# Substitutions in a minibinder against a bacterial acyltransferase domain protein

The target is a phospholipid/glycerol acyltransferase domain-containing protein from Pseudomonadota.

Target sequence: MIRDLTAKLASIAIMMFARALTAARAIWHETGLPPKQSIYFANHSSHGDFVLVWAVLPPWLREHARPVAGAEYWLKSKLSAFIGRDVFDAVLIERDATARTQDPVEQMTAILNDGSSLILFPEGTRNQTEARLLPFKSGLYHLACKRPDVALVPVWINNLNRVMPKGEFVPIPLICTVSFGEPMRLKAQETKDEFIARAEAALLSLAPSSTEDNA

Starting binder sequence: SEEERNALEAVTRLARLLFRLAGEAEKARAEGNMSMDEAIARFFATLFKDDTPEELNRAIREMEEELARQQ

Co-folded model of the target and the binder:
Amino acid sequence: MIRDLTAKLASIAIMMFARALTAARAIWHETGLPPKQSIYFANHSSHGDFVLVWAVLPPWLREHARPVAGAEYWLKSKLSAFIGRDVFDAVLIERDATARTQDPVEQMTAILNDGSSLILFPEGTRNQTEARLLPFKSGLYHLACKRPDVALVPVWINNLNRVMPKGEFVPIPLICTVSFGEPMRLKAQETKDEFIARAEAALLSLAPSSTEDNA
Amino acid sequence: SEEERNALEAVTRLARLLFRLAGEAEKARAEGNMSMDEAIARFFATLFKDDTPEELNRAIREMEEELARQQ
Repeated sequence: MIRDLTAKLASIAIMMFARALTAARAIWHETGLPPKQSIYFANHSSHGDFVLVWAVLPPWLREHARPVAGAEYWLKSKLSAFIGRDVFDAVLIERDATARTQDPVEQMTAILNDGSSLILFPEGTRNQTEARLLPFKSGLYHLACKRPDVALVPVWINNLNRVMPKGEFVPIPLICTVSFGEPMRLKAQETKDEFIARAEAALLSLAPSSTEDNA
Repeated sequence: SEEERNALEAVTRLARLLFRLAGEAEKARAEGNMSMDEAIARFFATLFKDDTPEELNRAIREMEEELARQQ
């Protein structure tokens, strides 16, 4: 009872705080809001990226959206486990195959079968490179195969972070945009490689334009 | 257990801070208070970013101290 109340209050506080910082910066596709049940797939640079997606969703979409996150990070302590499991209702995936007791695709499929949406990061890891997007893992394709009726929605998270010459994070006012693209589905006879390439292109198309093309 | 109580207390403290920061962020933007806006944005940017629980508690304390200085 106290545990459940604390989790509820924390989720409301996080939502209100994130909305105060980012709500005016959600960018929806011209077709409107996403379907009620969706698989949101986004680029990934930090452990808390899903909070931005989660917070900008309307309440009736957010209510059923469960973020997919790494168990190793969120199960480090009682505090982090409470936040991940109880506050965010996250689907915690064991990334170490030798410690894994459940197939991640089957785990996520079960959540979809229960009527929930997912927020996931198909790069499989946080992108700490110069590349705009890391190659997608195959999990997104396998989910699309398991539930072809569920829309897949590309989501680009644009964080305006800067790095000082010594590698320190530059504190600039956080301007985050969360851009939602056109819902897509696996096409008839589409191969894994074709689907992954199309999904990667759909996500990259939401990334802000570069100005270096003036050369 | 004691660990569970400590976790619940930390989450409660975080929740109180976040409710306050939502209002402070809007106020700072409206007033053009770049120092407070930056401090709040920095707190959000580091929240859940590779942080350990110990780093979270430190970030909470630092933000609470910054709010006190701004009063």

All structures and effects on binding here are a prediction model's estimates, not measurements.

## Trial 1: F48W

Binder Phe48, in a loop, becomes the larger aromatic tryptophan. The starting design, our first template, has no reliable placement on the target, so its contacts are unknown. Introduce F48W and what you get is a decline in predicted binding. The variant's placement is also uncertain, leaving no contacts to explain the result.

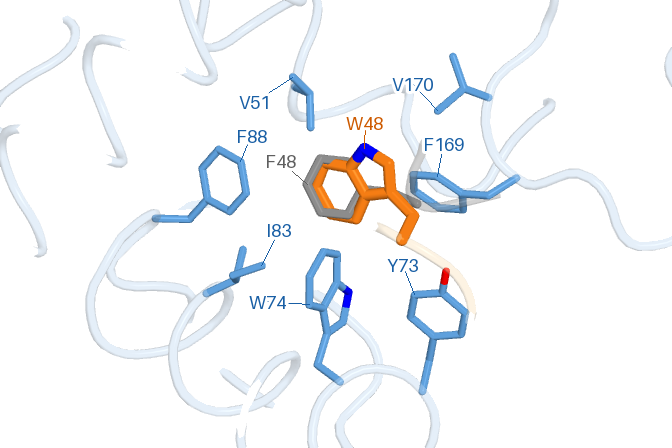
F48W, with the old side chain in gray, the new one in orange and target residues, including Tyr73, Trp74 and Phe88, in blue. Dashes in these pictures mark polar contacts in a single prediction; some don't hold up in repeat predictions, and the text doesn't count them.

## Trial 2: L18V/F48V

Binder Leu18 in helix 1 and Phe48 in the loop, neither with known partners, both shrink to valine. Predicted binding after L18V/F48V is weaker, and the template stays. Both substitutions remove hydrophobic surface, but their effects cannot be separated, and no dependable complex emerges.

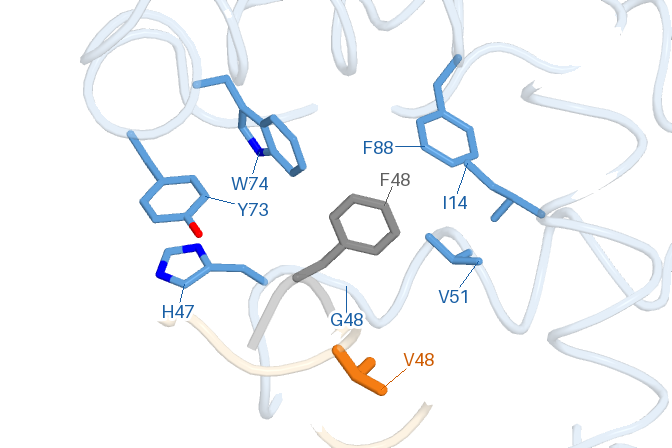
F48V, shown with target residues including His47, Tyr73 and Trp74.

## Trial 3: L8D

Binder Leu8 in helix 1, whose contacts are undefined, becomes a negatively charged aspartate. Following L8D, the binder is expected to bind more weakly, so leucine stays. Aspartate is a poor helix former, which may contribute, but the docking is too uncertain to supply a reason.

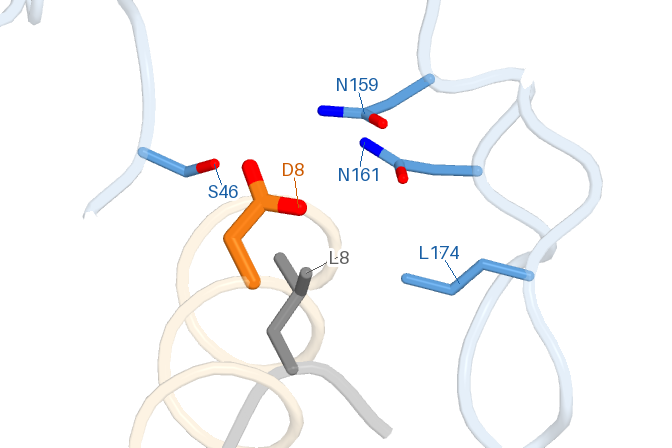
L8D, with the old binder laid onto the new pose beside target Ser46, Asn159, Asn161 and Leu174.

## Trial 4: F19W

Binder Phe19 in helix 1, also without assigned partners, becomes the bulkier tryptophan. The computed verdict on F19W is detrimental, and the template is unchanged. The model again fails to settle on a binding mode, so the cause is unknown.

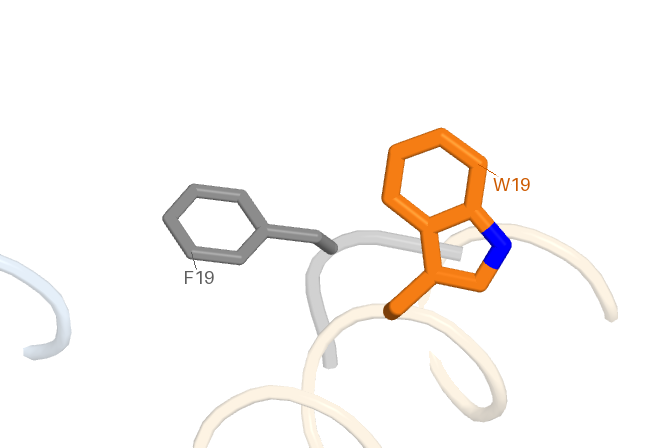
F19W, with the old binder laid onto the new pose and no target residue near enough to draw.

## Trial 5: L8Q

Binder Leu8, its contacts still unknown, now becomes glutamine, which is polar but uncharged. In predicted binding, L8Q versus the template ends with the advantage to the template. Glutamine suits helices, so helix disruption is unlikely to explain both this loss and that of L8D. There are no trustworthy contacts to consult.

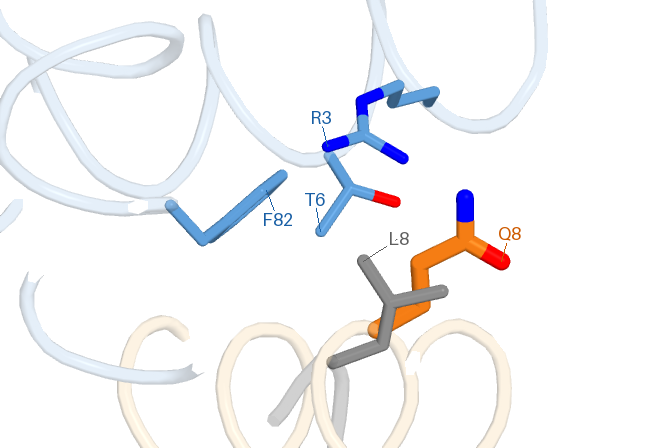
L8Q, shown with target Arg3, Thr6 and Phe82.

## Trial 6: D37L

Binder Asp37 in helix 2, with no established contacts, trades its charge for a hydrophobic leucine. Introduce D37L and what you get is a large improvement in predicted binding. This variant becomes the template.

The binder now takes a defined position, yet its Leu37 only grazes target Leu21. So light a contact hardly explains the gain. More plausibly, removing a carboxylate lets helix 2 approach a nonpolar surface without the cost of stripping water from a charge.

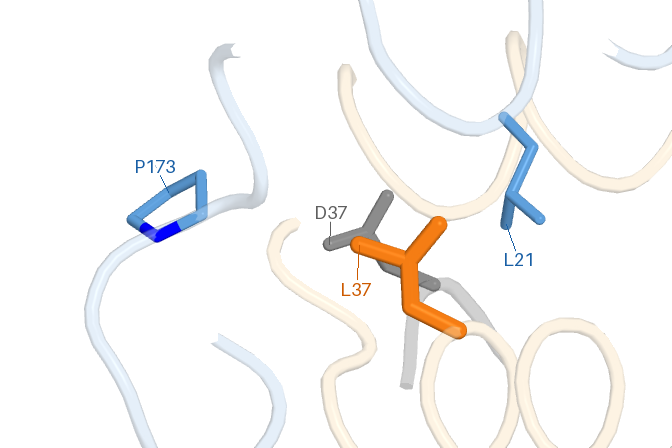
D37L, shown with target Leu21 and Pro173.

## Trial 7: F48W

Tryptophan replaces binder Phe48 in the new template, where the phenyl ring rests against target His47, Gly48 and Trp74 and a backbone hydrogen bond links the residue to target Tyr73. Modelled binding after F48W is weaker, so the template stands.

Trp48 keeps those partners and adds target Val51 and Phe88. Elsewhere, binder Ala25 loses its packing with target Ala20, and binder Ala41 with target Leu21. The larger ring may shift the binder, gaining local contact at the expense of the overall fit.

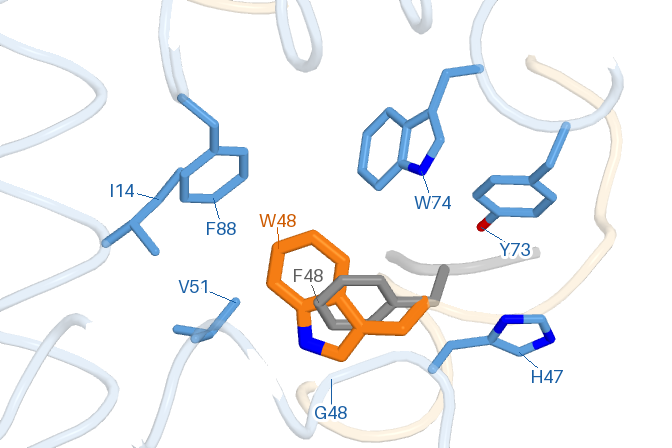
F48W, shown with target residues including His47, Val51, Trp74 and Phe88.

## Trial 8: R29W

Binder Arg29 in helix 1 becomes tryptophan. The arginine hydrogen-bonds to the backbone of target Ala20, Leu21 and Leu174 and lies against target Ala23. Following R29W, the binder is predicted to bind far more weakly, and arginine stays.

The variant cannot be placed reliably. Arginine can donate hydrogen bonds to several carbonyl oxygens at once, probably providing an anchor that an indole ring cannot reproduce.

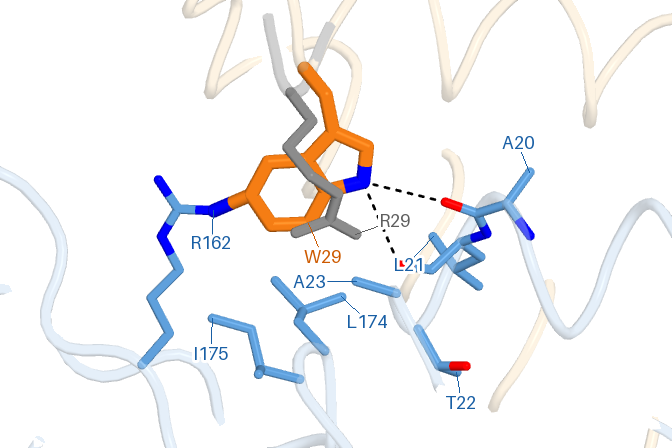
R29W, shown with target residues including Ala20, Leu21, Ala23 and Leu174.

## Trial 9: L18Y

Binder Leu18, nestled among target Ala13, Ile14 and Phe17, becomes tyrosine. The computed verdict on L18Y is strongly detrimental, and leucine is retained. The binding mode becomes uncertain. A long, rigid ring with a polar tip likely fits poorly where the binder and target helices meet through nonpolar side chains.

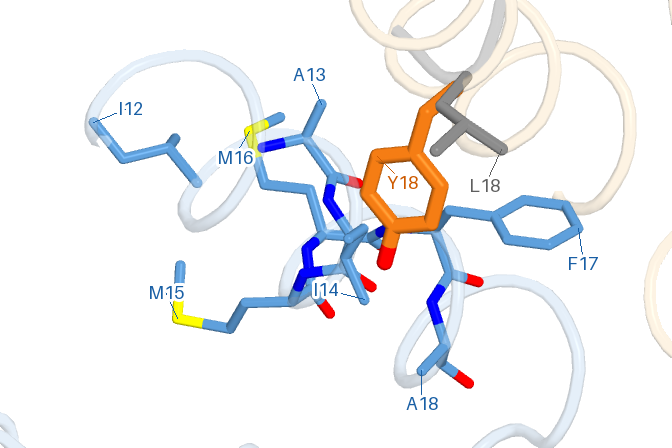
L18Y, with the variant laid onto the earlier pose near target residues including Ala13, Ile14 and Phe17.

## Trial 10: A25G

Binder Ala25 in helix 1, which touches target Ala20, loses its methyl group to become glycine. In predicted binding, A25G versus the template gives a large advantage to the template. No convincing complex remains. Glycine removes a close contact and makes a helix more flexible, and either effect could be responsible.

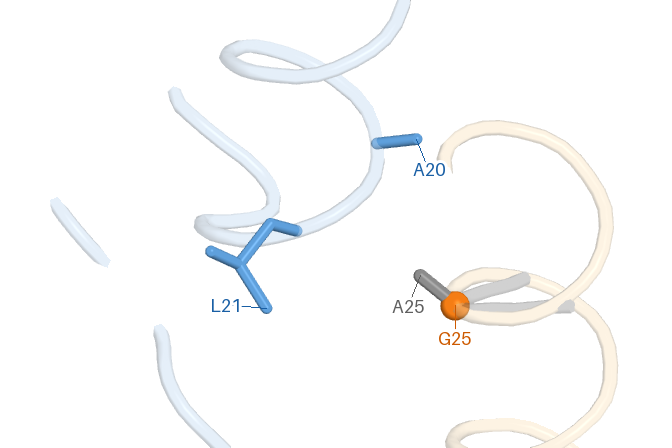
A25G, with the variant laid onto the earlier pose beside target Ala20 and Leu21.

## Trial 11: F44A

Binder Phe44 in helix 2, which presses against target Phe17 and Leu21, is cut back to alanine. Introduce F44A and what you get is a large improvement in computed binding. The template now carries D37L/F44A.

Ala44 still meets target Phe17, but neither it nor binder Ala41 now packs against target Leu21. Lost contacts do not themselves explain a gain. One reading is that the ring crowds the interface, and alanine lets the helices settle more comfortably around target Phe17.

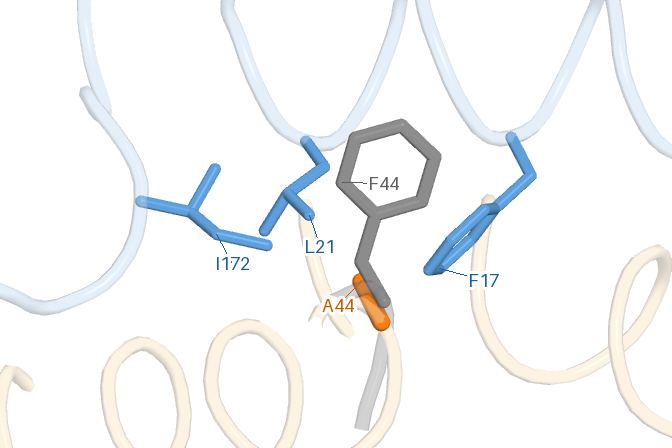
F44A, shown with target Phe17, Leu21 and Ile172.

## Trial 12: A7I/F48W

Binder Ala7 in helix 1, touching target Leu79, becomes isoleucine, while binder Phe48 becomes tryptophan. In this template Phe48 contacts target His47, Gly48 and Val51 and has its backbone hydrogen bond to target Tyr73. Predicted binding after A7I/F48W is stronger, and both substitutions join the template.

Ile7 reaches target Lys78, Leu79 and Phe82. Trp48 keeps the backbone bond and sits among target Ile14, Tyr73, Trp74, Ile83 and Phe88. Binder Glu4 gains a salt bridge with target Arg3 and binder Asp51 a backbone hydrogen bond to target Ser77, while binder Ala22 loses target Met16.

Greater hydrophobic burial is a plausible reason, but neither substitution can take the credit. F48W alone was unfavorable earlier, so Ile7 may outweigh its cost, or F44A may have changed how the indole fits.

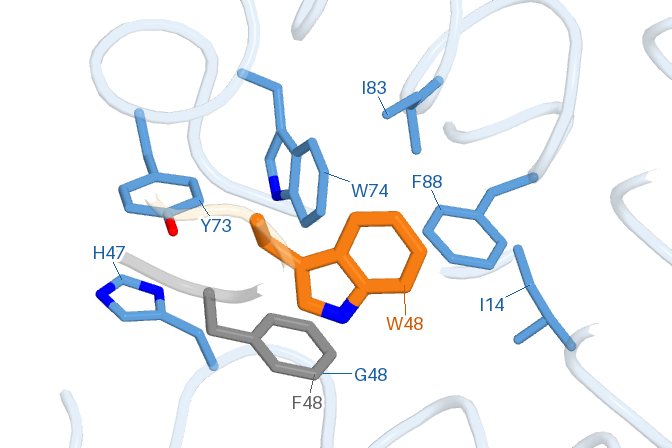
F48W, shown with target residues including Ile14, Tyr73, Trp74, Ile83 and Phe88.

## Trial 13: A15L/W48V

Binder Ala15 in helix 1, just brushing target Leu9, Ala10 and Ala13, grows to leucine, and binder Trp48, in its largely aromatic pocket, shrinks to valine. Following A15L/W48V, the binder is expected to bind far more weakly. Neither substitution is kept.

Leu15 lies against target Leu9 and Ala10, and binder Ala45 picks up target Met164. Val48 retains only the backbone bond to target Tyr73. Emptying the pocket is a likely cost, though Leu15 could also wedge the helices apart.

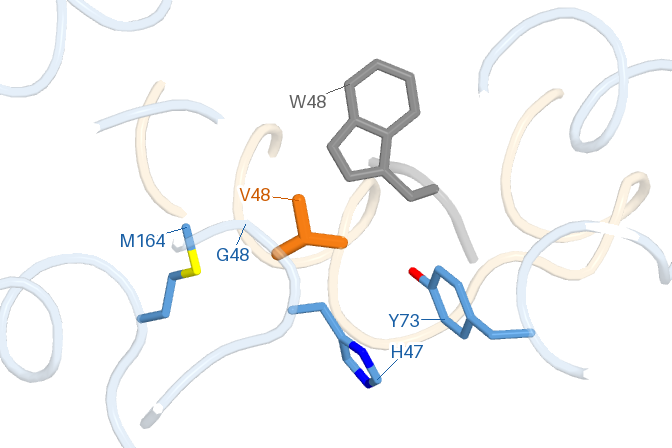
W48V, with the old binder laid onto the new pose beside target His47, Gly48, Tyr73 and Met164.

## Trial 14: D51E

Binder loop residue Asp51 lengthens to glutamate. The aspartate forms a salt bridge with target Lys76 and meets target Ser77 through packing and a backbone hydrogen bond. The computed verdict on D51E is inconsequential, so the template keeps aspartate.

Glu51 preserves both polar interactions, while its packing moves to target Lys76. The loop apparently accommodates either length of acidic side chain.

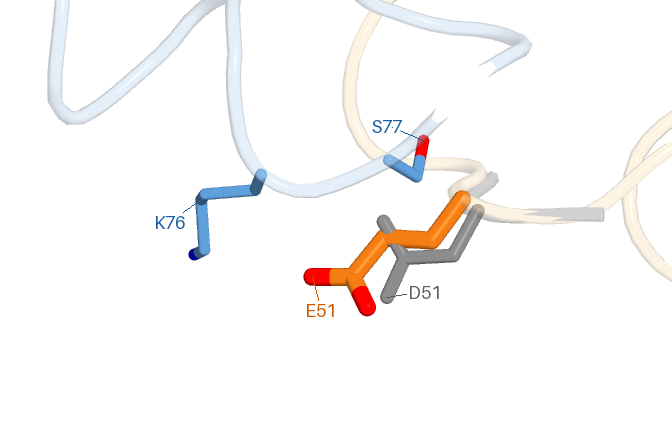
D51E, shown with target Lys76 and Ser77.

## Trial 15: I7L/A41G

Binder Ile7, against target Lys78, Leu79 and Phe82, becomes leucine. Binder Ala41 in helix 2, lightly touching target Leu21, Val170 and Pro171, becomes glycine. In modelled binding, I7L/A41G versus the template leaves the advantage with the template.

Leu7 loses target Lys78, and Gly41 only skims target Leu21. Binder Trp48 trades packing with target Ile14, Tyr73 and Ile83 for His47 and Gly48, while binder Ala22 regains target Met16. A poorer seat for the indole or a looser helix 2 could explain the decline, but neither substitution is isolated.

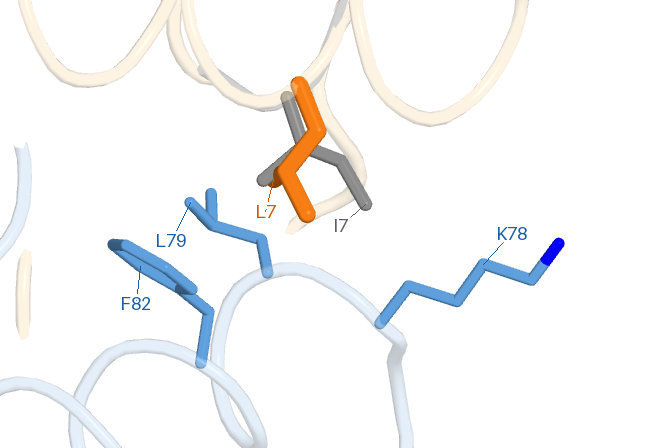
I7L, shown with target Lys78, Leu79 and Phe82.

## Trial 16: L8S

Binder Leu8, now lying against target Arg3, Thr6 and Phe82, becomes a small, polar serine. Introduce L8S and what you get is no appreciable shift in predicted binding, so the template stays.

Ser8 hydrogen-bonds to target Thr6, perhaps offsetting the loss of both the leucine's packing and the salt bridge from binder Glu4 to target Arg3. Aspartate and glutamine were unfavorable here in the starting design, so this tolerance may depend on serine itself or on the improved template.

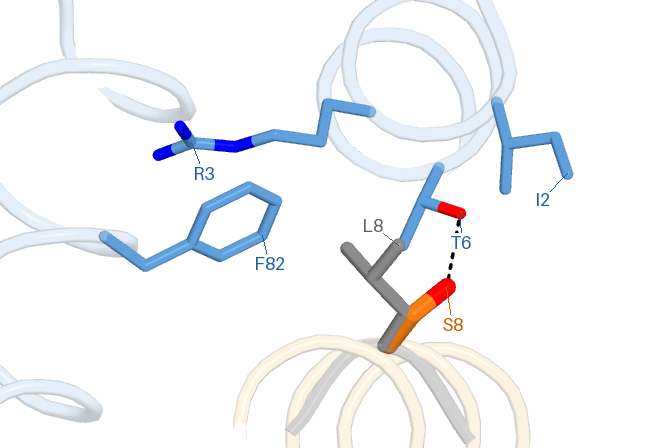
L8S, shown with target Ile2, Arg3, Thr6 and Phe82.

## Trial 17: L21N

The binder's own Leu21, in helix 1, leans on target Phe17 and is replaced by asparagine. Predicted binding after L21N is far weaker, and leucine stays. The model no longer positions the binder with confidence. A polar amide is probably a poor substitute for leucine against this aromatic ring, and it may also weaken the helix.

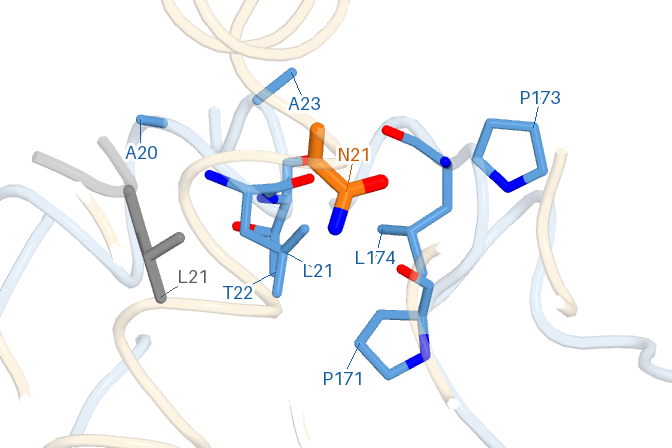
Binder L21N, with the variant laid onto the earlier pose near target residues including Ala20, Leu21 and Pro173.

## The design with A7I/D37L/F44A/F48W

The best design overall is the template from trial 12, whose predicted binding is far better than the start's and whose interface is modelled with confidence.

Final binder sequence: SEEERNILEAVTRLARLLFRLAGEAEKARAEGNMSMLEAIARFAATLWKDDTPEELNRAIREMEEELARQQ

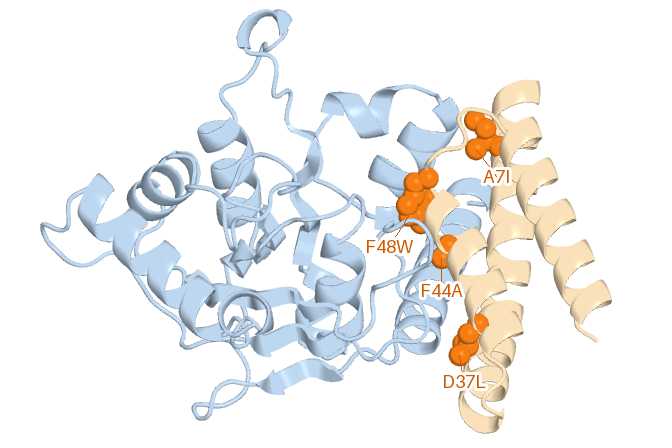
The whole final complex, with the target in pale blue, the binder in pale orange and side chains that differ from the start as orange spheres.

## What this target wants from a binder

The predictions favor a mostly hydrophobic face fitted closely to the target's first helix. Binder Leu18, Phe19 and Leu21 cover the stretch from target Ile12 to Phe17, binder Ala25 meets target Ala20, and binder Arg29 hydrogen-bonds to the target backbone at that helix's end. On binder helix 2, they favor leucine over aspartate at 37 and alanine over phenylalanine at 44.

A second patch spans target Tyr73 to Phe88. Here the predictions favor binder Ile7 and Trp48 together, in a design that already has Ala44. Either acidic residue serves at binder position 51, opposite target Lys76, and binder position 8 accepts leucine or serine in the final setting.

The changes to avoid in the binder, by these predictions, are a bulky polar ring at 18, a polar amide at 21, glycine at 25 and tryptophan at 29. Valine at 48 and glycine at 41 are also suspect, though they appear only in paired substitutions. Throughout, the predictions favor side chains that fit the available space over those that simply touch more of the target.